# Reading a Binder Interface One Substitution at a Time

A flat, helical protein surface rich in arginine and lysine poses a double problem. Its positive charges invite acidic partners, yet between them lie greasy and aromatic patches that reward close, nonpolar packing. A small binder must serve both needs at once, and a side chain that suits one patch may be wasted a few residues away.

The target here was a GIY-YIG domain-containing protein from Alphaproteobacteria; the family is best known for nucleases that cut DNA. The binder was a 66-residue minibinder built from short helices. Every structure and every binding outcome below was computed, not measured in a laboratory.

Target sequence: MDKQSRREAIRDYKERKTRAGVYAVRCVATGDVWIAGAANVEGQKARHWFGLRMGSHTNKAIQAAWAVHGEAAMAFEIVENIEAEELTPLGLADLIKARERHWLAALGAKKAVG

Starting binder sequence: QNYSKEQVLKGLKETNKNEKPPELKEKFSDEEAAIVIFKEEMGYDPEFKGIYEVLEEEGLFEKVFQ

Co-folded model of the target and the binder:
Amino acid sequence: MDKQSRREAIRDYKERKTRAGVYAVRCVATGDVWIAGAANVEGQKARHWFGLRMGSHTNKAIQAAWAVHGEAAMAFEIVENIEAEELTPLGLADLIKARERHWLAALGAKKAVG
Amino acid sequence: QNYSKEQVLKGLKETNKNEKPPELKEKFSDEEAAIVIFKEEMGYDPEFKGIYEVLEEEGLFEKVFQ
Repeated sequence: MDKQSRREAIRDYKERKTRAGVYAVRCVATGDVWIAGAANVEGQKARHWFGLRMGSHTNKAIQAAWAVHGEAAMAFEIVENIEAEELTPLGLADLIKARERHWLAALGAKKAVG
Repeated sequence: QNYSKEQVLKGLKETNKNEKPPELKEKFSDEEAAIVIFKEEMGYDPEFKGIYEVLEEEGLFEKVFQ
């Protein structure tokens, strides 16, 4: 196993093109929806599902839904991709926040994070 | 929060079982990729500090990030 090629693979992973957006965690058994915007949505399912599997998710409502209804009832989806091109970092952050607020209201949802 | 090595590795493997990132797919086992993903995506969050400590104490970061 080539240590250099493994280090390069890790670097490629770290530098992968990120995708801003708004995502949802859902419990299909209850219809509950939790929303968050993120500058990088690609890793958010892994982060949430890991916390849920360990029983350590900081959003206790999502953790409770997982415990009661099981992993098969829980779903993750991207509800909107946000184009970050031509935006400053501050402009992108403001847009993500605005789109998060939009989807919270449109879906009658709660925050997934925060 | 006290976590066993077995609990941590099980949780990591299940999280990445069917969705290993393309960048890591050919060079890392599922377990190794899960450790890379954990460090990069979750490794600095206070929420996961206990899990970080287990992986560090077991030498798994050192093994994977050589």

In the starting model, three regions of the binder met the target. Helix 1 and the loop before it lay near the target's Phe50, Arg53 and Met54. The loop after helix 1 ran along Ser5, Arg6, Ala9 and Tyr13. Helix 2 and the loop after it spanned Arg6, Ile10, Tyr13, Arg47 and Phe50. Each design below was compared with the parent sequence, meaning the best version so far, and a substitution was carried forward only if it was predicted to improve on that parent.

## 1. Phe48Ala

Phe48 sat in the binder's loop between helices 2 and 3, and this design cut it back to alanine. Scoring of Phe48Ala against the target placed it below the parent sequence, a predicted loss. The phenylalanine had packed against the target's Arg47, Phe50 and Gly51; the alanine made no lasting contact. Binder Tyr3 picked up packing on Ser56, but Glu47 lost its salt bridge with Arg47. The likely reason is size: a methyl group is too small to replace an aromatic ring here. The starting sequence remained the parent.

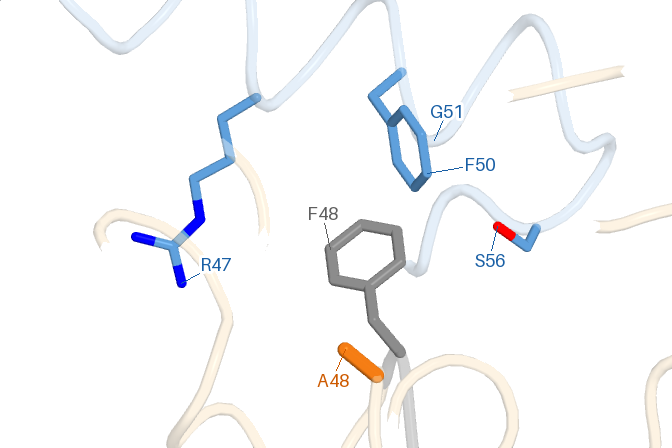
Close-up of Phe48Ala, with the old side chain in gray, the new one in orange and the target's Arg47, Phe50, Gly51 and Ser56 in blue. Each close-up shows one of several predicted models, with close polar atoms joined by dashes; the discussion ignores those that don't recur across predictions.

## 2. Pro21Trp + Lys27Glu + Glu41Tyr

This design changed two positions in the loop after helix 1 and one on helix 2. With all three substitutions applied, binding was predicted to go down sharply. In the parent, Pro21 packed on the target's Tyr13. Lys27 packed on Ser5 and Ala9, while its backbone hydrogen-bonded to Arg6. Glu41 held a salt bridge with Arg16 and a hydrogen bond to Tyr13. The model gave no trustworthy placement for the variant, so its new contacts cannot be read. Two of the changes altered charge beside a basic surface, which may have hurt, but the three came together and none can be blamed alone. The parent was unchanged.

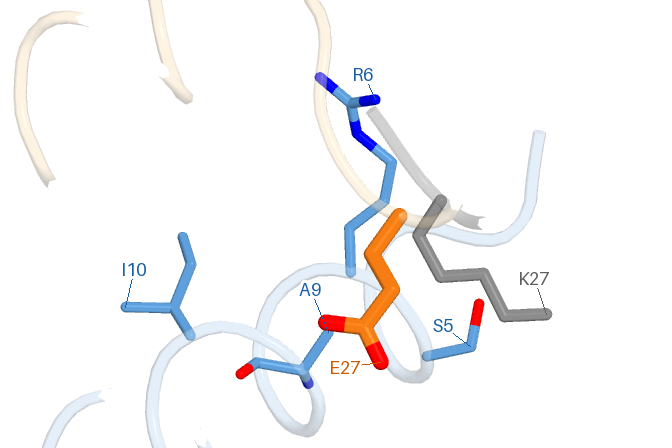
Close-up of Lys27Glu, laid onto the earlier design's pose, with the target's Ser5, Arg6, Ala9 and Ile10.

## 3. Val8His

Val8, on helix 1, lay at the margin of the target's Phe50 and Met54, touching them only lightly. Predicted affinity for the target after Val8His: greatly reduced. No reliable bound arrangement emerged for the histidine variant, so there is no new contact to examine. A plausible inference is that a polar ring is poorly suited to a spot beside two nonpolar side chains, although Val8's slight contact does not by itself explain so large a drop. Valine stayed.

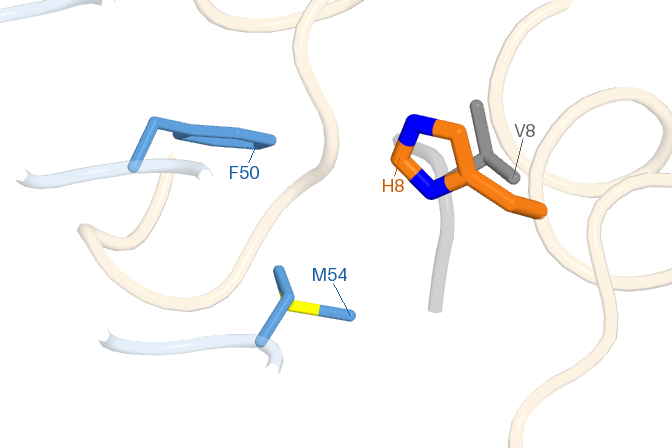
Close-up of Val8His, with the target's Phe50 and Met54.

## 4. Gln7Glu

The neighboring helix 1 position, Gln7, was exchanged for glutamate, similar in size but negatively charged. Scoring of Gln7Glu against the target placed it above the parent sequence, a predicted gain. The contacts explain little of this: both side chains only grazed Met54, and elsewhere Ile37 lost its packing on Tyr13. An added negative charge may suit a target so rich in basic residues, but no salt bridge was seen. Gln7Glu was carried forward into the parent.

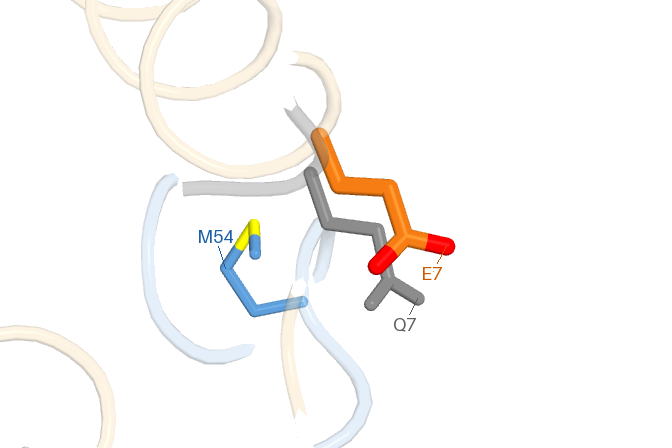
Close-up of Gln7Glu, with the target's Met54.

## 5. Lys27Asn

Lys27, in the loop after helix 1, was now tested alone, as asparagine. With Lys27Asn applied, binding was predicted to fall steeply. The lysine had packed along the target's Ser5, Arg6 and Ala9, with its backbone hydrogen-bonded to Arg6. For asparagine the model could not settle on a dependable pose. Asparagine is shorter and may not have reached far enough to replace that packing. Lys27 was kept.

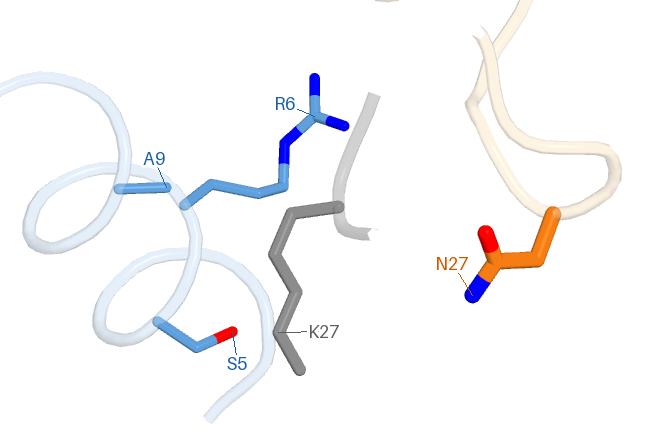
Close-up of Lys27Asn, laid onto the earlier design's pose, with the target's Ser5, Arg6 and Ala9.

## 6. Phe48Trp

This design returned to position 48, in the loop after helix 2, and enlarged the ring. Predicted affinity for the target after Phe48Trp: reduced. Tryptophan still packed on Phe50 and Gly51 but gave up Arg47, and binder Ile51 lost its packing on Met54. New contacts appeared as well, including a hydrogen bond from Tyr3 to Ser56, without rescuing the prediction. With alanine also predicted to be worse, phenylalanine's intermediate size seems the best fit of the three. Phe48 remained.

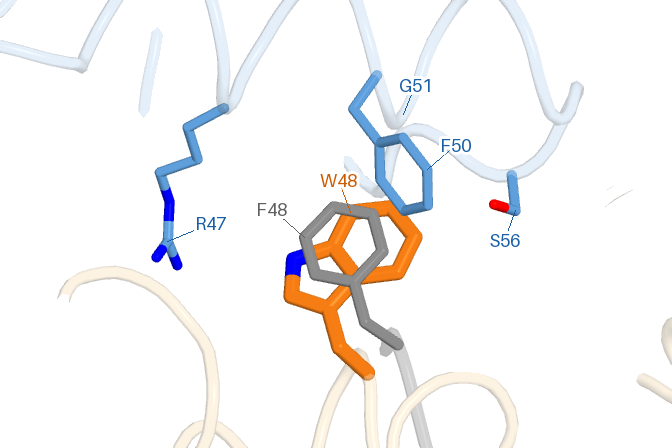
Close-up of Phe48Trp, with the target's Arg47, Phe50, Gly51 and Ser56.

## 7. Glu23Tyr

Glu23 lay in the loop after helix 1, packed against the target's Asp12 and Tyr13. Scoring of Glu23Tyr against the target placed it below the parent sequence, again as a prediction. The tyrosine kept both contacts and added packing on Arg16, so contact alone would have suggested the opposite result. One possible reason is the lost negative charge, which had been favorable near the basic Arg16. Glu23 stayed in the parent.

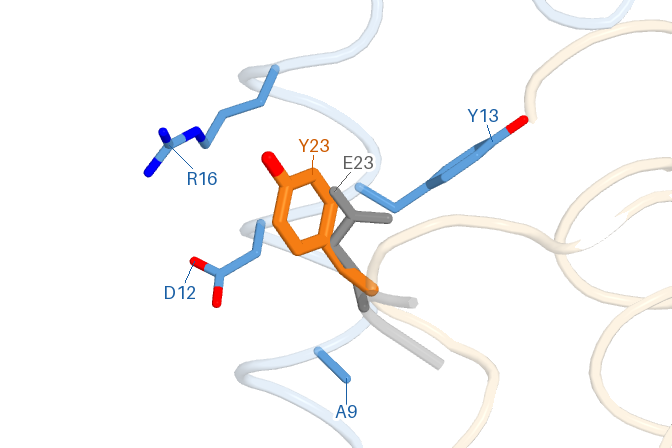
Close-up of Glu23Tyr, with the target's Ala9, Asp12, Tyr13 and Arg16.

## 8. Glu32Lys

On helix 2, Glu32 formed a salt bridge with the target's Arg6. This design reversed its charge. With Glu32Lys applied, binding was predicted to go down by a large margin. The variant yielded no pose worth interpreting, but the chemistry is simple: lysine cannot form a salt bridge with arginine, and two positive charges repel. The glutamate was retained.

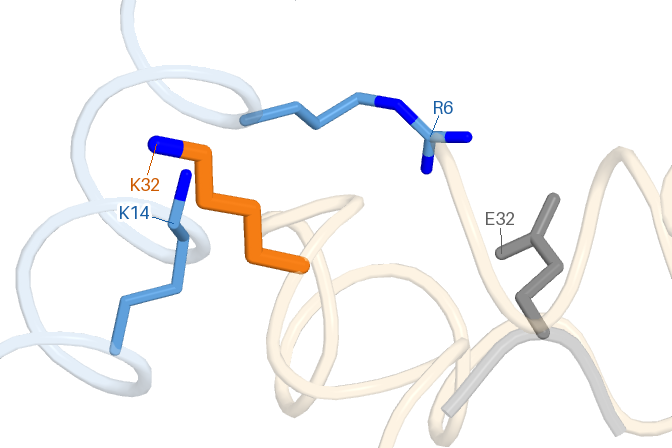
Close-up of Glu32Lys, laid onto the earlier design's pose, with the target's Arg6 and Lys14.

## 9. Met42Glu

Met42, also on helix 2, packed on the target's Arg47 and Phe50. Predicted affinity for the target after Met42Glu: strongly reduced. The glutamate did gain a salt bridge with Arg47, but its packing on Phe50 was gone. Nearby, Glu47 lost its own salt bridge with Arg47, and Phe48 no longer packed on Phe50 or Gly51. The inference is that a charged side chain was a poor substitute for a nonpolar one beside Phe50, and that the new salt bridge did not repay the loss. Met42 stayed.

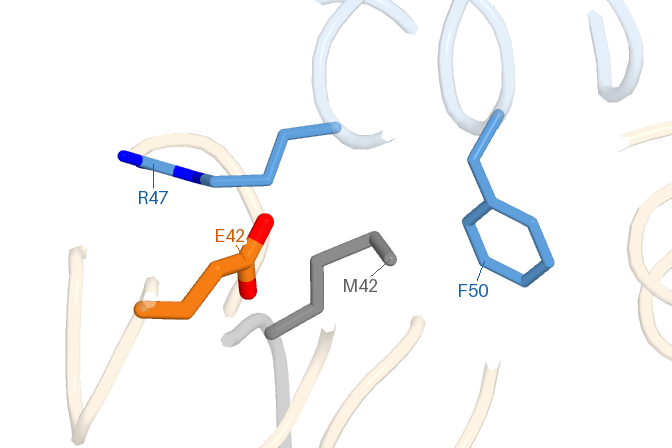
Close-up of Met42Glu, with the target's Arg47 and Phe50.

## 10. Ile51Met

Ile51, on helix 3, packed on the target's Phe50 and Met54. Scoring of Ile51Met against the target placed it above the parent sequence, a predicted improvement. Methionine touched the same two residues, so the contact list does not show where the gain arose. Its longer, unbranched chain may have settled more easily against them. Ile51Met joined Gln7Glu in the parent.

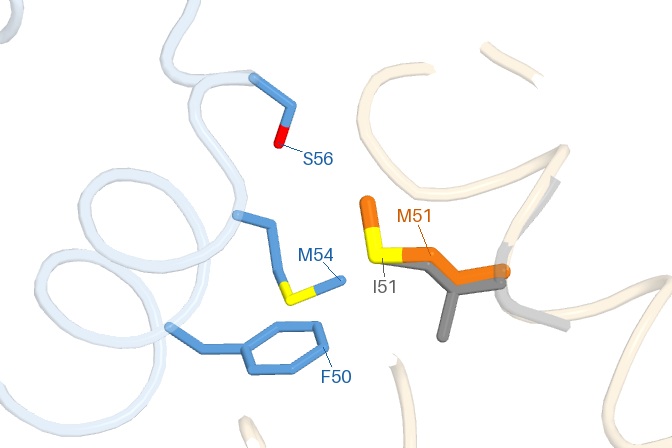
Close-up of Ile51Met, with the target's Phe50, Met54 and Ser56.

## 11. Met51Gln

The same helix 3 position was then changed from methionine to glutamine, similar in length but polar. With Met51Gln applied, binding was predicted to go up. Glutamine kept its packing on Phe50 but lost Met54, and binder Thr15 let go of Trp49. Fewer contacts with a better prediction is a puzzle that this model does not resolve; perhaps a polar side chain was simply at ease at this site. Gln51 replaced Met51 in the parent.

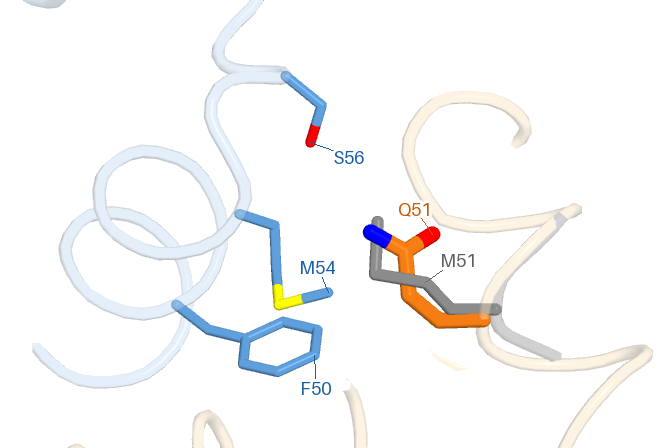
Close-up of Met51Gln, with the target's Phe50, Met54 and Ser56.

## 12. Lys27His + Glu41Lys + Asp45Tyr

This design changed the loop after helix 1, helix 2 and the loop after helix 2 together. Predicted affinity for the target after the three substitutions: improved. His27 kept its packing on Ser5 and Arg6 and its backbone hydrogen bond to Arg6, but lost Ala9. Lys41 gave up Glu41's salt bridge with Arg16, packed on Tyr13 and hydrogen-bonded to the backbone of Lys14. Tyr45 traded Asp45's salt bridge with Arg47 for a hydrogen bond to Gln44, still packing on Arg47. Meanwhile, Glu23 formed a salt bridge with Arg16, which may have offset the one lost at position 41. The gain belongs to the set, and all three substitutions entered the parent.

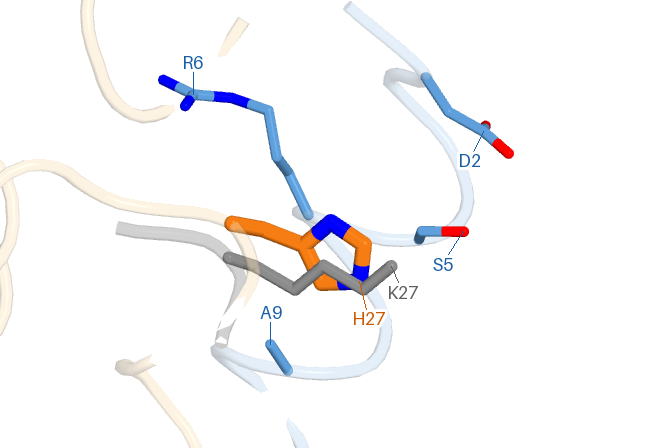
Close-up of Lys27His, with the target's Asp2, Ser5, Arg6 and Ala9.

## 13. Glu7Asp

Helix 1 position 7 was revisited with a shorter acid. Scoring of Glu7Asp against the target placed it about level with the parent sequence, as predicted. Either side chain only skimmed Met54. Aspartate preserves the negative charge, which may be why so little changed. Glu7 was kept.

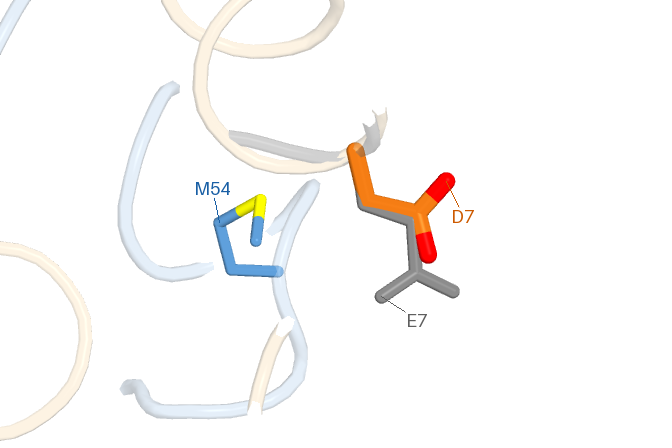
Close-up of Glu7Asp, with the target's Met54.

## 14. Asn16Ile

Asn16, on helix 1, came close to the target's Ala46 without packing firmly. With Asn16Ile applied, binding was predicted to stay roughly flat. Isoleucine made no steady contact, and Leu24 lost its packing on Ala9. The side chain probably had too small a role at the interface for its polarity to matter much. Asn16 remained.

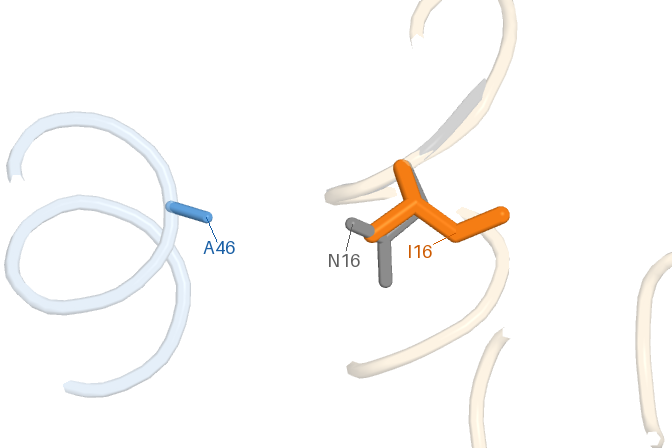
Close-up of Asn16Ile, with the target's Ala46.

## 15. His27Lys

This design restored the original lysine at position 27 while leaving Lys41 and Tyr45 in place. Predicted affinity for the target after His27Lys: essentially unchanged. Both side chains packed on Ser5 and Arg6, and the backbone hydrogen bond to Arg6 persisted. The earlier joint gain therefore probably did not depend on histidine, though this test cannot divide credit between positions 41 and 45. His27 stayed in the parent.

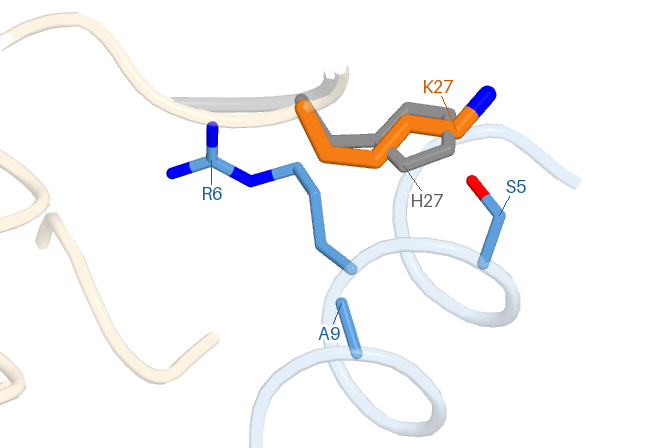
Close-up of His27Lys, with the target's Ser5, Arg6 and Ala9.

## 16. Lys63Arg

Lys63, on helix 4, hovered at the fringe of the target's Arg6. Scoring of Lys63Arg against the target placed it about level with the parent sequence, a predicted tie. Arginine kept the positive charge and the same faint contact, consistent with little change, although Glu40 lost its packing on Ile10. Lys63 was retained.

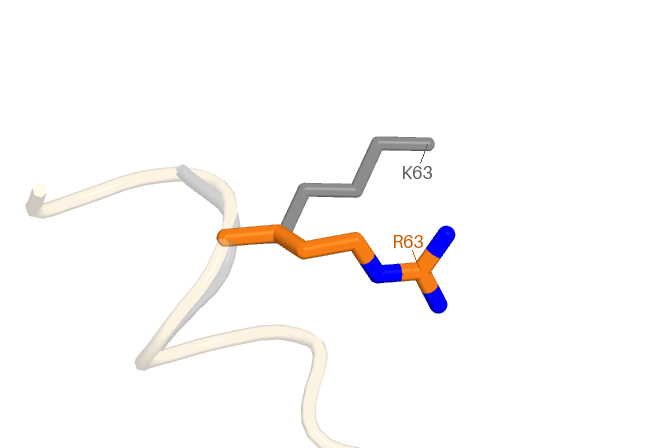
Close-up of Lys63Arg, where no target residue is close enough to be drawn.

## 17. Val64Ile

Val64, on helix 4, used its backbone to hydrogen-bond to the target's Arg6. With Val64Ile applied, binding was predicted to remain about the same. That hydrogen bond disappeared, leaving light contact with Arg6 and Ile10. Both side chains are nonpolar and similar in size, which may explain the small effect. Val64 stayed.

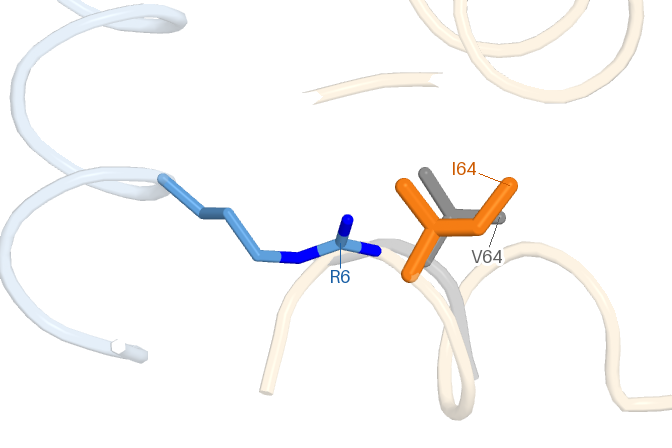
Close-up of Val64Ile, with the target's Arg6.

## 18. Gln66Met

Gln66, the binder's last residue, packed on the target's Lys3 and hydrogen-bonded to Arg7 through its backbone. Predicted affinity for the target after Gln66Met: about unchanged. Methionine had only loose contact with Lys3 and Arg7, suggesting that the interactions at this chain end counted for little. Gln66 was kept.

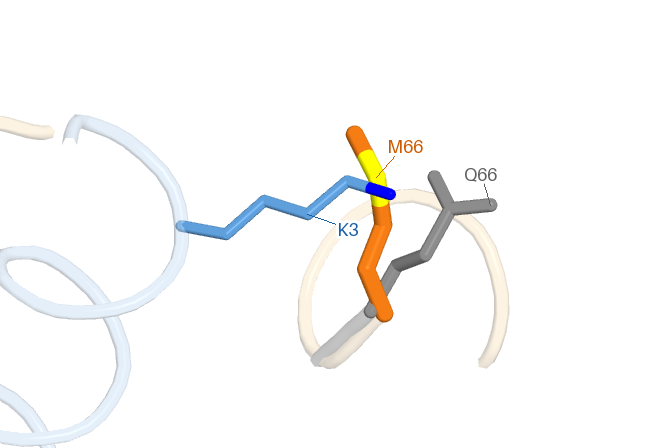
Close-up of Gln66Met, with the target's Lys3.

## 19. Glu32Ser

Helix 2 position 32 was tested again, this time with a small, neutral residue. Scoring of Glu32Ser against the target placed it far below the parent sequence, as a prediction. No believable pose was obtained. Serine cannot supply the negative charge that Glu32 brought to its salt bridge with Arg6, and that loss is the likeliest reason. Glu32 remained.

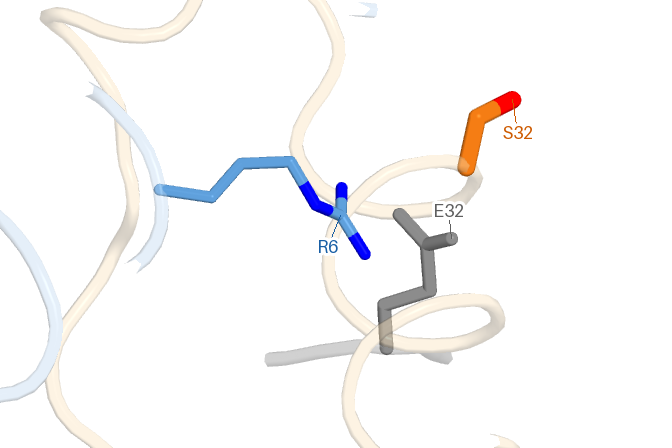
Close-up of Glu32Ser, laid onto the earlier design's pose, with the target's Arg6.

## The design that came out best

The best design overall was the parent established by Lys27His + Glu41Lys + Asp45Tyr, which also carried Gln7Glu and glutamine at position 51. It was predicted to bind far better than the starting sequence. In its final model, Gln51 packed on Phe50 and also hydrogen-bonded to Ser56.

Final binder sequence: QNYSKEEVLKGLKETNKNEKPPELKEHFSDEEAAIVIFKEKMGYYPEFKGQYEVLEEEGLFEKVFQ

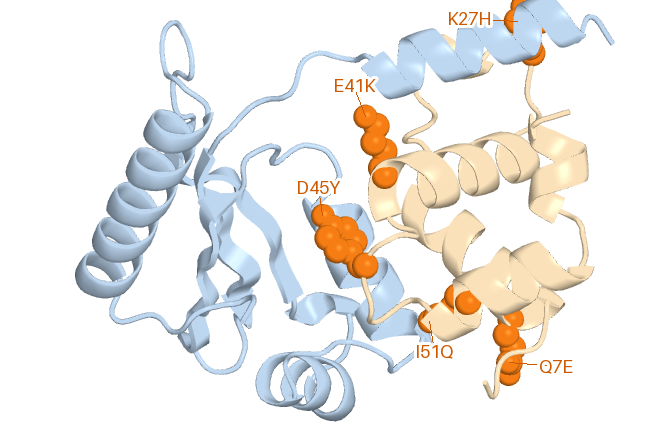
The whole final complex, with the target in pale blue, the binder in pale orange and the side chains that differ from the start shown as orange spheres.

## What this target wants from a binder

The predictions favor an acid on helix 2 facing the target's Arg6. Glu32 filled that role, and both a reversed charge and a neutral side chain were predicted to be far worse. They also favor glutamate at position 23, near Arg16, over tyrosine, even though tyrosine made broader contact.

Around Phe50, the predictions favor nonpolar side chains at two positions: phenylalanine at 48, where both smaller and larger replacements lost ground, and methionine at 42, where glutamate did badly despite gaining a salt bridge. Valine at position 8 was strongly preferred to histidine. Position 51 is the exception to a simple greasy rule, since methionine improved on isoleucine and glutamine improved on methionine.

Position 27 should pack along Ser5 and Arg6. Lysine and histidine served about equally well, while asparagine was predicted to be much worse; glutamate appeared only in a failed combination. Lysine at 41 and tyrosine at 45 are promising as a pair, but their separate contributions remain unknown. An acid at position 7 looks favorable, for reasons the contacts leave unclear. Positions 16, 63, 64 and 66 tolerated the changes tried, so they are weaker places to seek improvement.

The broader lesson is to match each patch by its chemistry, not to count contacts. What the predictions advise against is removing the acid opposite Arg6, placing a charge where Met42 meets Phe50, or assuming that a larger ring or a new salt bridge will pay for what it displaces.